# Swapping side chains on a nanobody against SufE

The target was the iron-sulfur metabolism associated protein SufE from Actinomycetota.

Target sequence: MSDMPPKLAEIVDEFAAAPRDVVLEMLLEFSDEMPPLPAELRGHEGMEQVPECQTQFFLSAEVRPDDTVQTWFDCPPEAPTTRAFAGILAEGLAGATTSEILAVPDDLYSRMGLATAISPLRIRGGTAILARLKRQIRDQQ

Starting nanobody, numbered sequentially along the chain: DVQLQASGGGSVQAGGSLRLSCVASQNIDDKWIMGWYRQVPGSQRERVALIYRGSTYLAGSVEGRFTISRDNAKNSIYLQMNNLKPEDSAVYYCRASRRGIYWGQGTQVTVSS

In silico complex, binder last:
């Protein structure tokens, strides 16, 4: 039984069921579909940089009064794998509560089987994104 | 939700051909992973063919004999099965995936010696 957000669990299952050849194409789709920042965040004001990503990657999490979490990410198009990690979280965490997000395994991207398709350095970057996102959520509780 | 209706199964002698069709209840485009799986009684479903973003992926046991294709105008995918063998006998299932997994009801293929 998974306590993680249902949308994210569906994405994890889709990756786990996909052949290796297809996984890279799926990552490119998530990279292309990472939502753009709203105008007020384009200067990255109030966003946290994630240096583990080896690129100009920024994130923020806002816990709303109803206990749902709004996330925002920014990542250069020249880093498509890292953008894919953000795209997966942006879709998978949409509408999720703090407890659901905190239940996501810290090694999410390793559990999706991505270690066979992308480098350990990129996986460490993705792990850092999730860890920092969770820390921001905990700091707002 | 997506409803999938598979058809085109039947009985054929070894060496024959069949074409399976699968119609989706809503628009399916290149972002959908579409495919065919098959199952014999007592075994797990096995992947036969996938189509995704214009590329196709075939199981080794059917490569060169089967072809998967997509017709977006008809919201359909097809499995052309040539040079059929008795070991191809199974229930064939259409499968669609886009952030969820959807199965059609199976269609029986029976290949006699």
């Amino acid at each position: 039984m998974s306590d993680m957000p249902p949308k994210l669990a569906e994405i994890v299952d889709e990756f786990a069921a996909a052949p290796r050849d297809v996984v890279l194409e799926m990552l490119l789709e998530f990279s292309d579909e990472m939502p753009p920042l709203p105008a007020e965040l384009r200067g990255h004001e109030g966003m946290e940089q994630v240096p583990e990503c080896q690129t100009q990657f920024f994130l923020s999490a806002e816990v709303r009064p109803d206990d749902t979490v709004q996330t925002w990410f920014d990542c250069p198009p020249e880093a498509p794998t890292t953008r894919a990690f953000a795209g997966i979280l942006a879709e998978g965490l949409a509408g999720a509560t703090t407890s659901e997000i905190l239940a996501v395994p810290d090694d999410l991207y390793s559990r999706m089987g991505l270690a066979t398709a992308i480098s350990p350095l990129r996986i460490r970057g993705g792990t850092a994104i999730l860890a920092r996102l969770k820390r921001q959520i905990r700091d707002q509780q | 939700d997506v409803q999938l209706q598979a058809s085109g199964g039947g009985s054929v002698q070894a060496g024959g051909s069949l074409r399976l069709s699968c119609v989706a209840s809503q628009n399916i485009d290149d972002k959908w992973i579409m495919g065919w799986y098959r199952q014999v009684p007592g075994s797990q479903r096995e992947r036969v063919a996938l189509i995704y973003r214009g590329s196709t992926y075939l199981a080794g046991s059917v490569e060169g004999r089967f072809t998967i294709s997509r017709d977006n105008a008809k919201n359909s995918i097809y499995l052309q099965m040539n040079n059929l063998k008795p070991e191809d006998s199974a229930v064939y299932y259409c499968r669609a995936s886009r952030r969820g997994i959807y199965w059609g009801q199976g269609t029986q293929v029976t290949v006699s010696s």

All structures and binding changes described here were predicted by computer rather than measured in the lab.

## CDR3 and its neighboring loops

The first mutant, S97A in the nanobody's CDR3, was predicted to diminish binding. S97 had made a hydrogen bond to target E14, and alanine lacks the hydroxyl needed for it. That loss may explain the result, but the model could not place the mutant reliably, so its new contacts were unknown. The starting nanobody remained the best design so far.

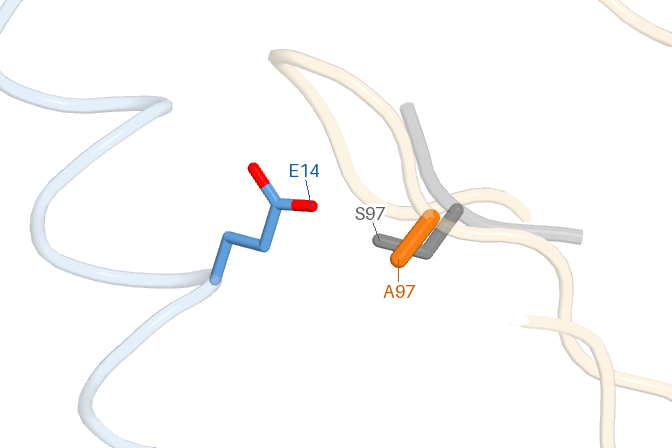
S97A beside target E14, with the old side chain in gray, the new one in orange and target residues in blue. These views use one predicted model apiece and draw its polar contacts as dashes; the discussion ignores those that don't recur across predictions.

Combining I33L, S97A and R98Y was computed to be strongly unfavorable. In CDR1, I33 had rested against target V22 and M26, while R98 in CDR3 had formed a salt bridge with target E29. No dependable pose emerged, but tyrosine cannot supply that positive charge, and leucine's different branching may have fitted the hydrophobic patch less well.

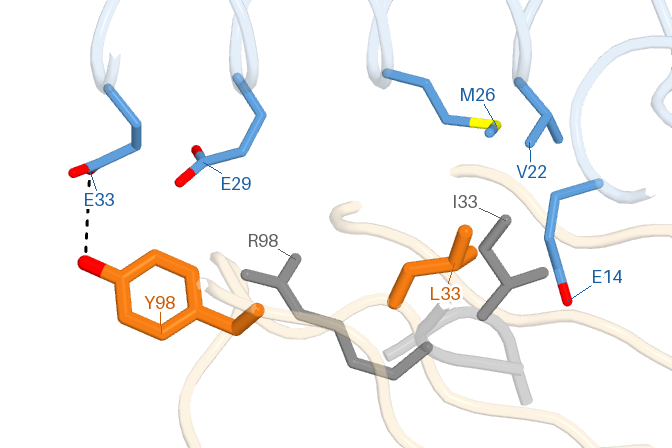
I33L and R98Y with target E14, V22, M26, E29 and E33.

The mutant with Y52D, Y57D and R98H was far less likely to bind, by the model. In CDR2, Y52 had covered target V22, E25 and M26 and hydrogen-bonded to E29, while Y57 had lain against target D21 and V22. The new complex was uncertain, though two aspartates facing an acidic surface would plausibly be repelled, and a mostly neutral histidine replaces arginine poorly in a salt bridge.

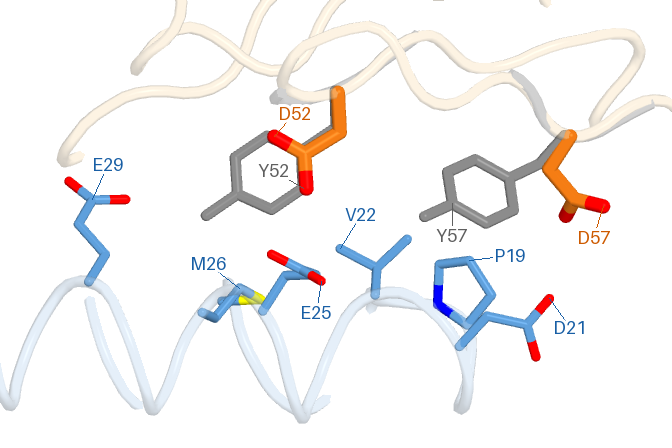
Y52D and Y57D, overlaid on the earlier pose, near target D21, V22, E25, M26 and E29.

Together, K31P, L50G and R95T were expected to reduce affinity sharply. K31 in CDR1 had contacted target E29 and paired with target E33, L50 in CDR2 had packed against target P19, and R95 in CDR3 had only grazed target A17. Proline removes a charge and constrains the backbone, and glycine leaves no side chain for packing. Neither explanation could be checked without a credible pose.

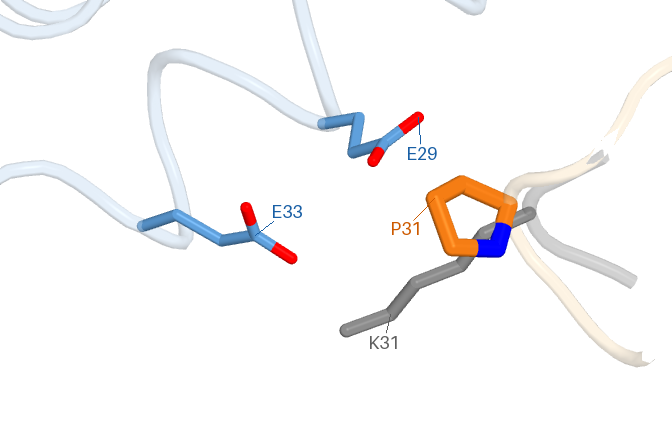
K31P, overlaid on the earlier pose, beside target E29 and E33.

A mutant carrying I33L, Y57H and S97A underperformed in silico. These swaps altered the side chains that had met target D21, V22 and M26, and removed the hydroxyl facing target E14. The model left their new arrangement unresolved.

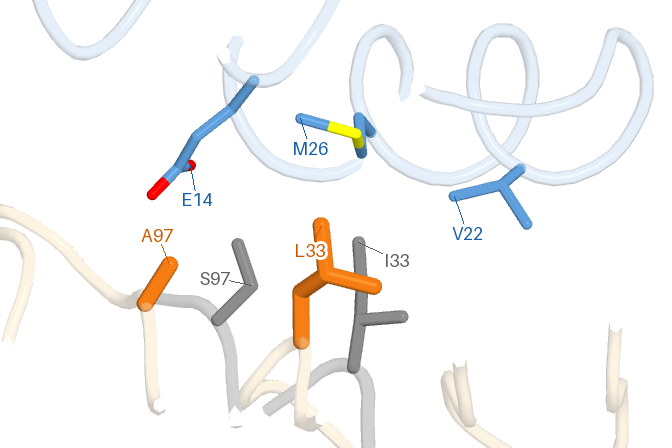
I33L and S97A with target E14, V22 and M26.

## Around the target's glutamates

On its own, R99K in CDR3 was predicted to diminish binding greatly. R99 had formed salt bridges with target E14, E29 and E91, made a backbone hydrogen bond to E14 and packed against target F30. Lysine keeps the charge, yet the mutant had no reliable pose. Arginine's broad, flat guanidinium group can engage several carboxylates at once, which a single amine probably could not do here.

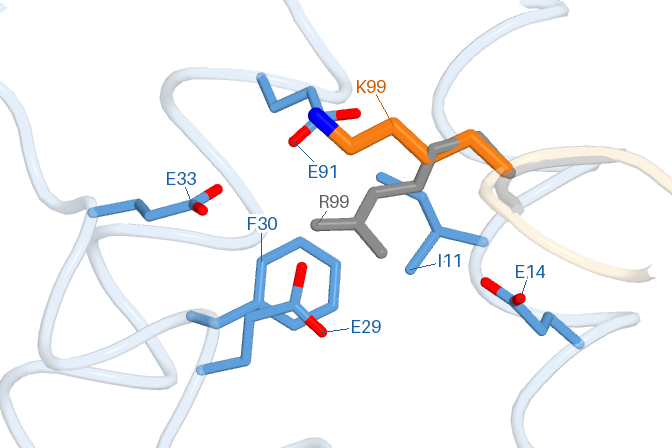
R99K, overlaid on the earlier pose, among target E14, E29, F30 and E91.

The nearby swap I101V was computed to be unfavorable. I101 had no consistent contact with the target, and the valine mutant could not be placed with confidence, so the contacts did not explain this result.

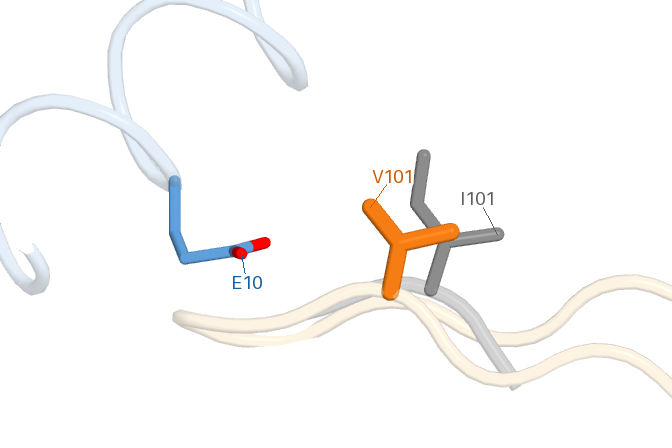
I101V near target E10.

With R53N, R98K and R99K, the nanobody underperformed by a wide margin in silico. R53 in CDR2 had leaned on target E25 and formed a salt bridge with it, which neutral asparagine cannot do. The binding geometry was unclear, and since R99K was already costly alone, the share of the other swaps was unknown.

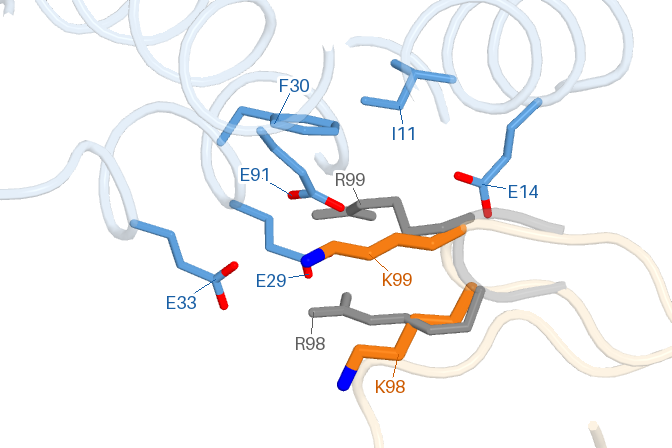
R98K and R99K, overlaid on the earlier pose, with target E14, E29, F30 and E91.

Swapping in R53T, Y57W and R99Q made binding much less likely, by the model. No trustworthy complex resulted, but the mutant had given up two positive charges that paired with target E14, E25, E29 and E91. Any effect of the bulkier tryptophan could not be separated from those losses.

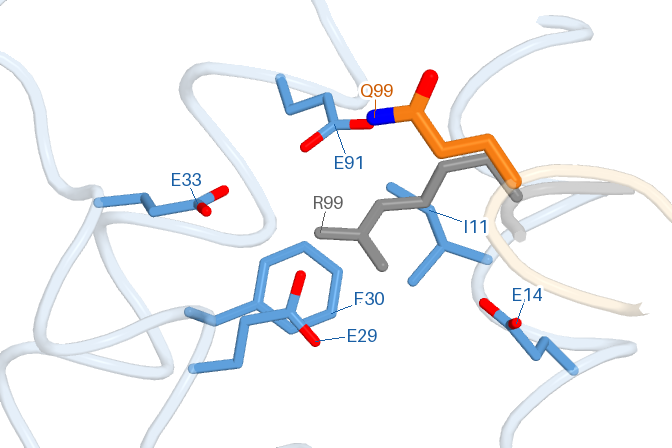
R99Q, overlaid on the earlier pose, among target E14, E29, F30 and E91.

## The helical surfaces at target V22 and E14

A large reduction in affinity was expected for I33M, Y52W and Y57S. All three original side chains had packed against target V22. A flexible methionine, a larger ring and a small polar serine may together have spoiled that fit, although the model offered no firm replacement contacts.

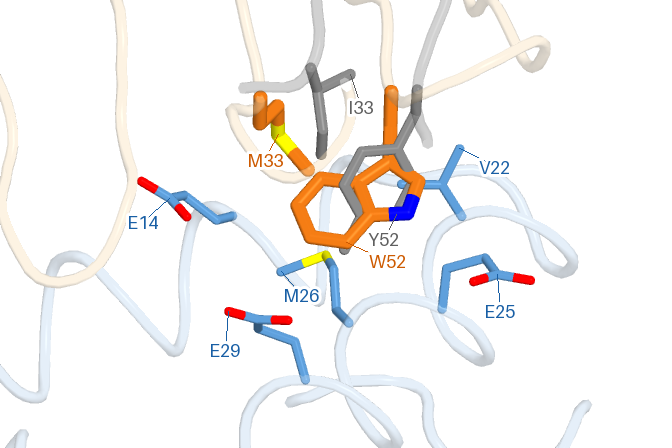
I33M and Y52W with target V22, E25, M26 and E29.

The combination of M34L, Y57H and S97A was computed to be highly unfavorable. M34 in CDR1 had made no lasting target contact, whereas the other two positions had met target D21, V22 and E14. The missing serine hydroxyl may have contributed, but with the pose in doubt, the size of the drop went unexplained.

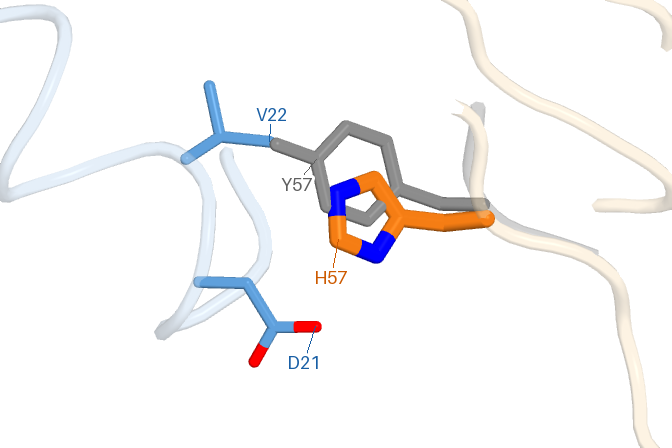
Y57H, overlaid on the earlier pose, beside target D21 and V22.

The single swap S97K was predicted to diminish binding severely. Lysine might seem a natural partner for target E14, to which the serine had hydrogen-bonded, but no convincing pose supported that pairing. The position may have too little room for a long side chain.

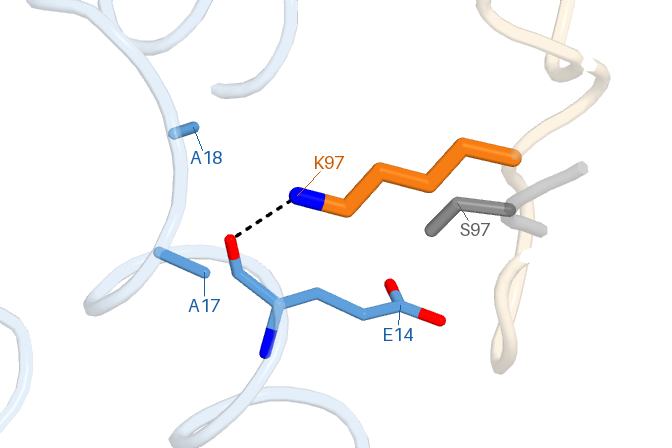
S97K near target E14, A17 and A18.

The mutant bearing K31Q, Y57F and R99G heavily underperformed in silico. It lacked both the lysine that had paired with target E33 and the arginine that had joined three target glutamates. Those losses were likelier causes than the missing tyrosine hydroxyl, though the new contacts were undetermined. The starting nanobody was still the best design so far.

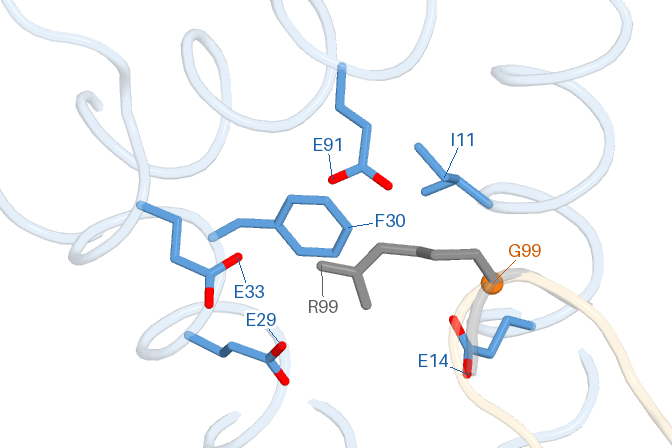
R99G, overlaid on the earlier pose, with target E14, E29, F30 and E91.

## The stretch from target A17 to E25

Making S55I, R95W and S97A together was predicted to boost binding. In CDR2, S55 had made no steady contact, whereas I55 packed against target D21 and E25. W95 rested on target A17, which the arginine had only brushed, and A97 retained just a light touch on target E14.

Elsewhere, nanobody R47 in the framework gained a hydrogen bond to the backbone of target A17, and I101 met target D13. Nanobody Y57 moved from target D21 and V22 to P19, while Y52 lost its hydrogen bond to target E29. The new packing may have outweighed the cost of S97A, but no swap could be credited alone. All three were carried forward in the new best design so far.

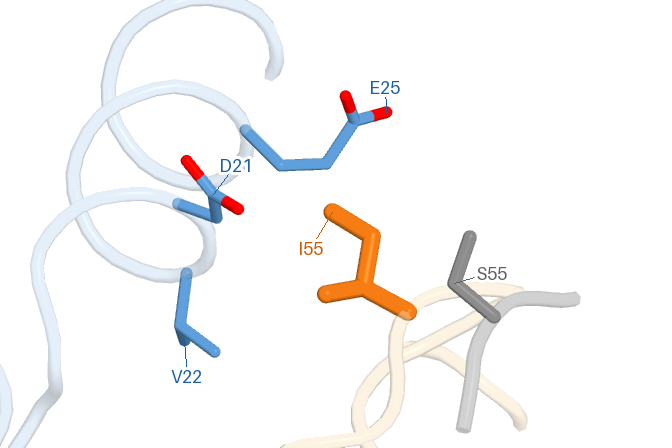
S55I beside target D21, V22 and E25.

Adding L50Y, Y52N and A97R was expected to reduce affinity greatly. L50 had contacted target P19, Y52 had covered target V22 and E25, and A97 had sat close to target E14. The model settled on no clear pose. Lost aromatic packing and crowding were both plausible, the latter consistent with S97K, and the swaps were dropped.

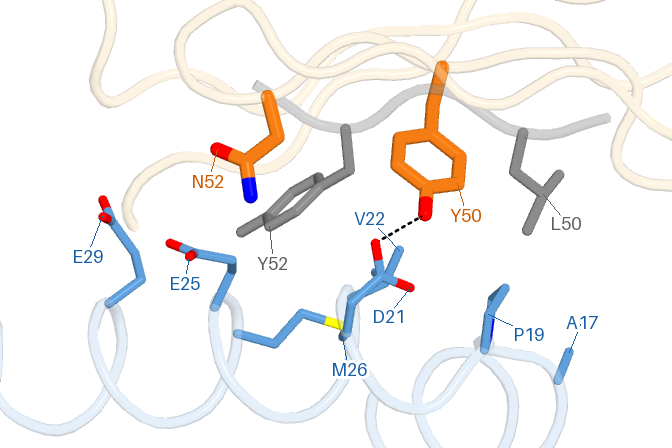
L50Y and Y52N with target P19, V22, E25 and M26.

Y57H, now tested alone, outperformed the best design so far in silico. The tyrosine had packed only against target P19; histidine kept that contact and added packing and a hydrogen bond with target D21. Its smaller ring may have placed a donor better for that carboxylate.

Nanobody I55 also reached target V22, and R98 paired with target E29. In exchange, I33 lost its packing on target M26, and R53 lost its packing on target E25 and a salt bridge to E29. Y57H was kept, a reminder that a swap seen in unfavorable combinations can deserve its own test.

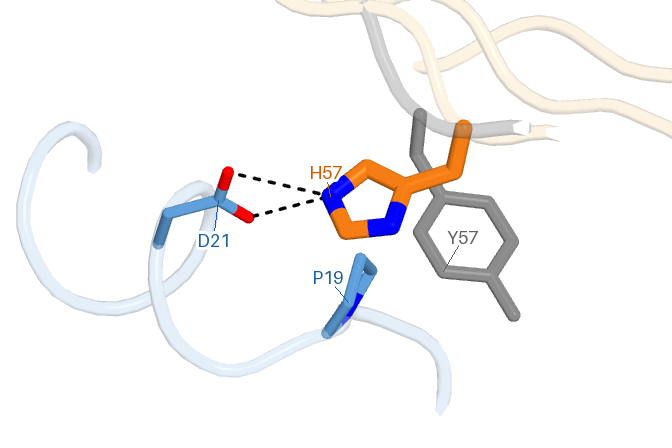
Y57H beside target P19 and D21.

## CDR1 and the edges of the interface

The mutant with I33V, W95Q and R98K was much less likely to bind, by the model. I33 had packed against target V22, but the shorter valine only skimmed target E14, V22 and M26. Q95 lost the contact with target A17, and K98 grazed target E14 instead of pairing with E29. Nanobody R99 also traded its salt bridge with target E14 for one with E33. New contacts from R53 to target E29 and from I55 to target E25 apparently did not compensate, and the mutant was set aside.

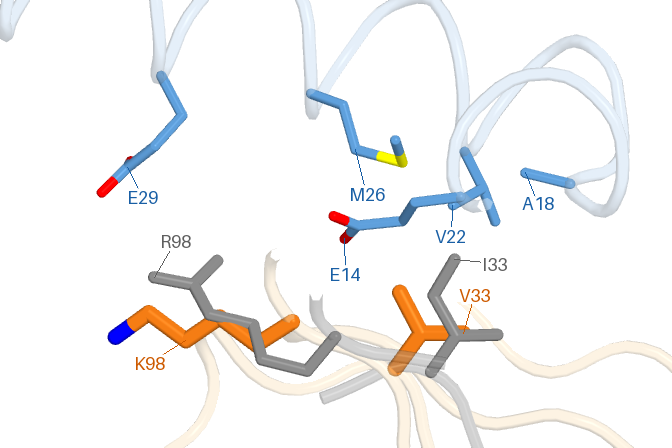
I33V and R98K with target E14, V22, M26 and E29.

Jointly, M34L, G54T and L58Y were computed to be favorable, and all three were kept. None of these CDR1 and CDR2 positions held a steady target contact before or after, so the contacts did not explain the gain. An indirect effect on loop shape was one possibility.

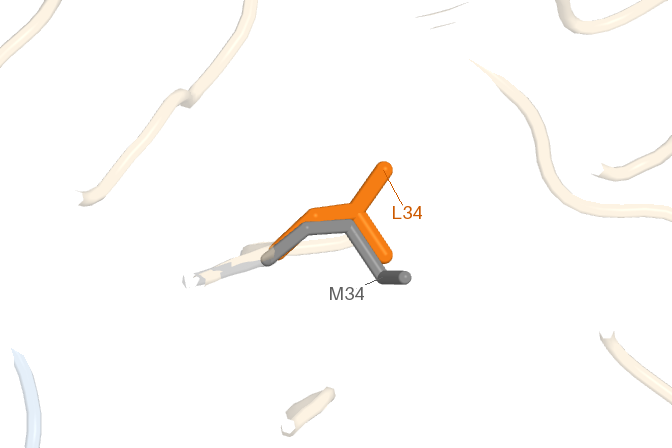
M34L in the nanobody, with no target residue close enough to draw.

## The whole interface

That mutant was the best design overall and was predicted to bind far better than the starting nanobody. It carried M34L, G54T, S55I, Y57H, L58Y, R95W and S97A.

Final sequence: DVQLQASGGGSVQAGGSLRLSCVASQNIDDKWILGWYRQVPGSQRERVALIYRTITHYAGSVEGRFTISRDNAKNSIYLQMNNLKPEDSAVYYCWAARRGIYWGQGTQVTVSS

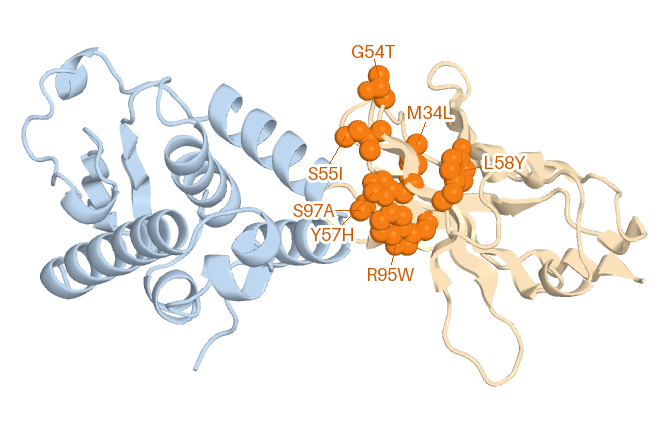
The final complex, with the target in pale blue, the nanobody in pale orange and side chains that differ from the start as orange spheres.

The predictions favored a binder that meets SufE's glutamates with positive charges: K31 for target E29 and E33, R53 for target E25, and R98 for target E29. The clearest requirement was arginine at binder position 99, which in the final model bridged target E14 and E91 and packed against I11 and F30.

Around the target's nonpolar patch, they favored hydrophobic and aromatic side chains: I33 on target V22 and M26, L50 on target P19, Y52 on target V22 and E25, I55 on target D21 and V22, and W95 on target A17. Hydrogen bonds ran from H57 to target D21, and from R47 and the G100 backbone to the backbones of target A17 and E10, respectively.

The predictions argued against replacing binder R99, even with lysine, putting a long side chain at position 97, or shortening I101. They also disfavored acidic residues in CDR2 and smaller side chains at positions 33, 50 and 52, although those lessons came from combined swaps and were less certain.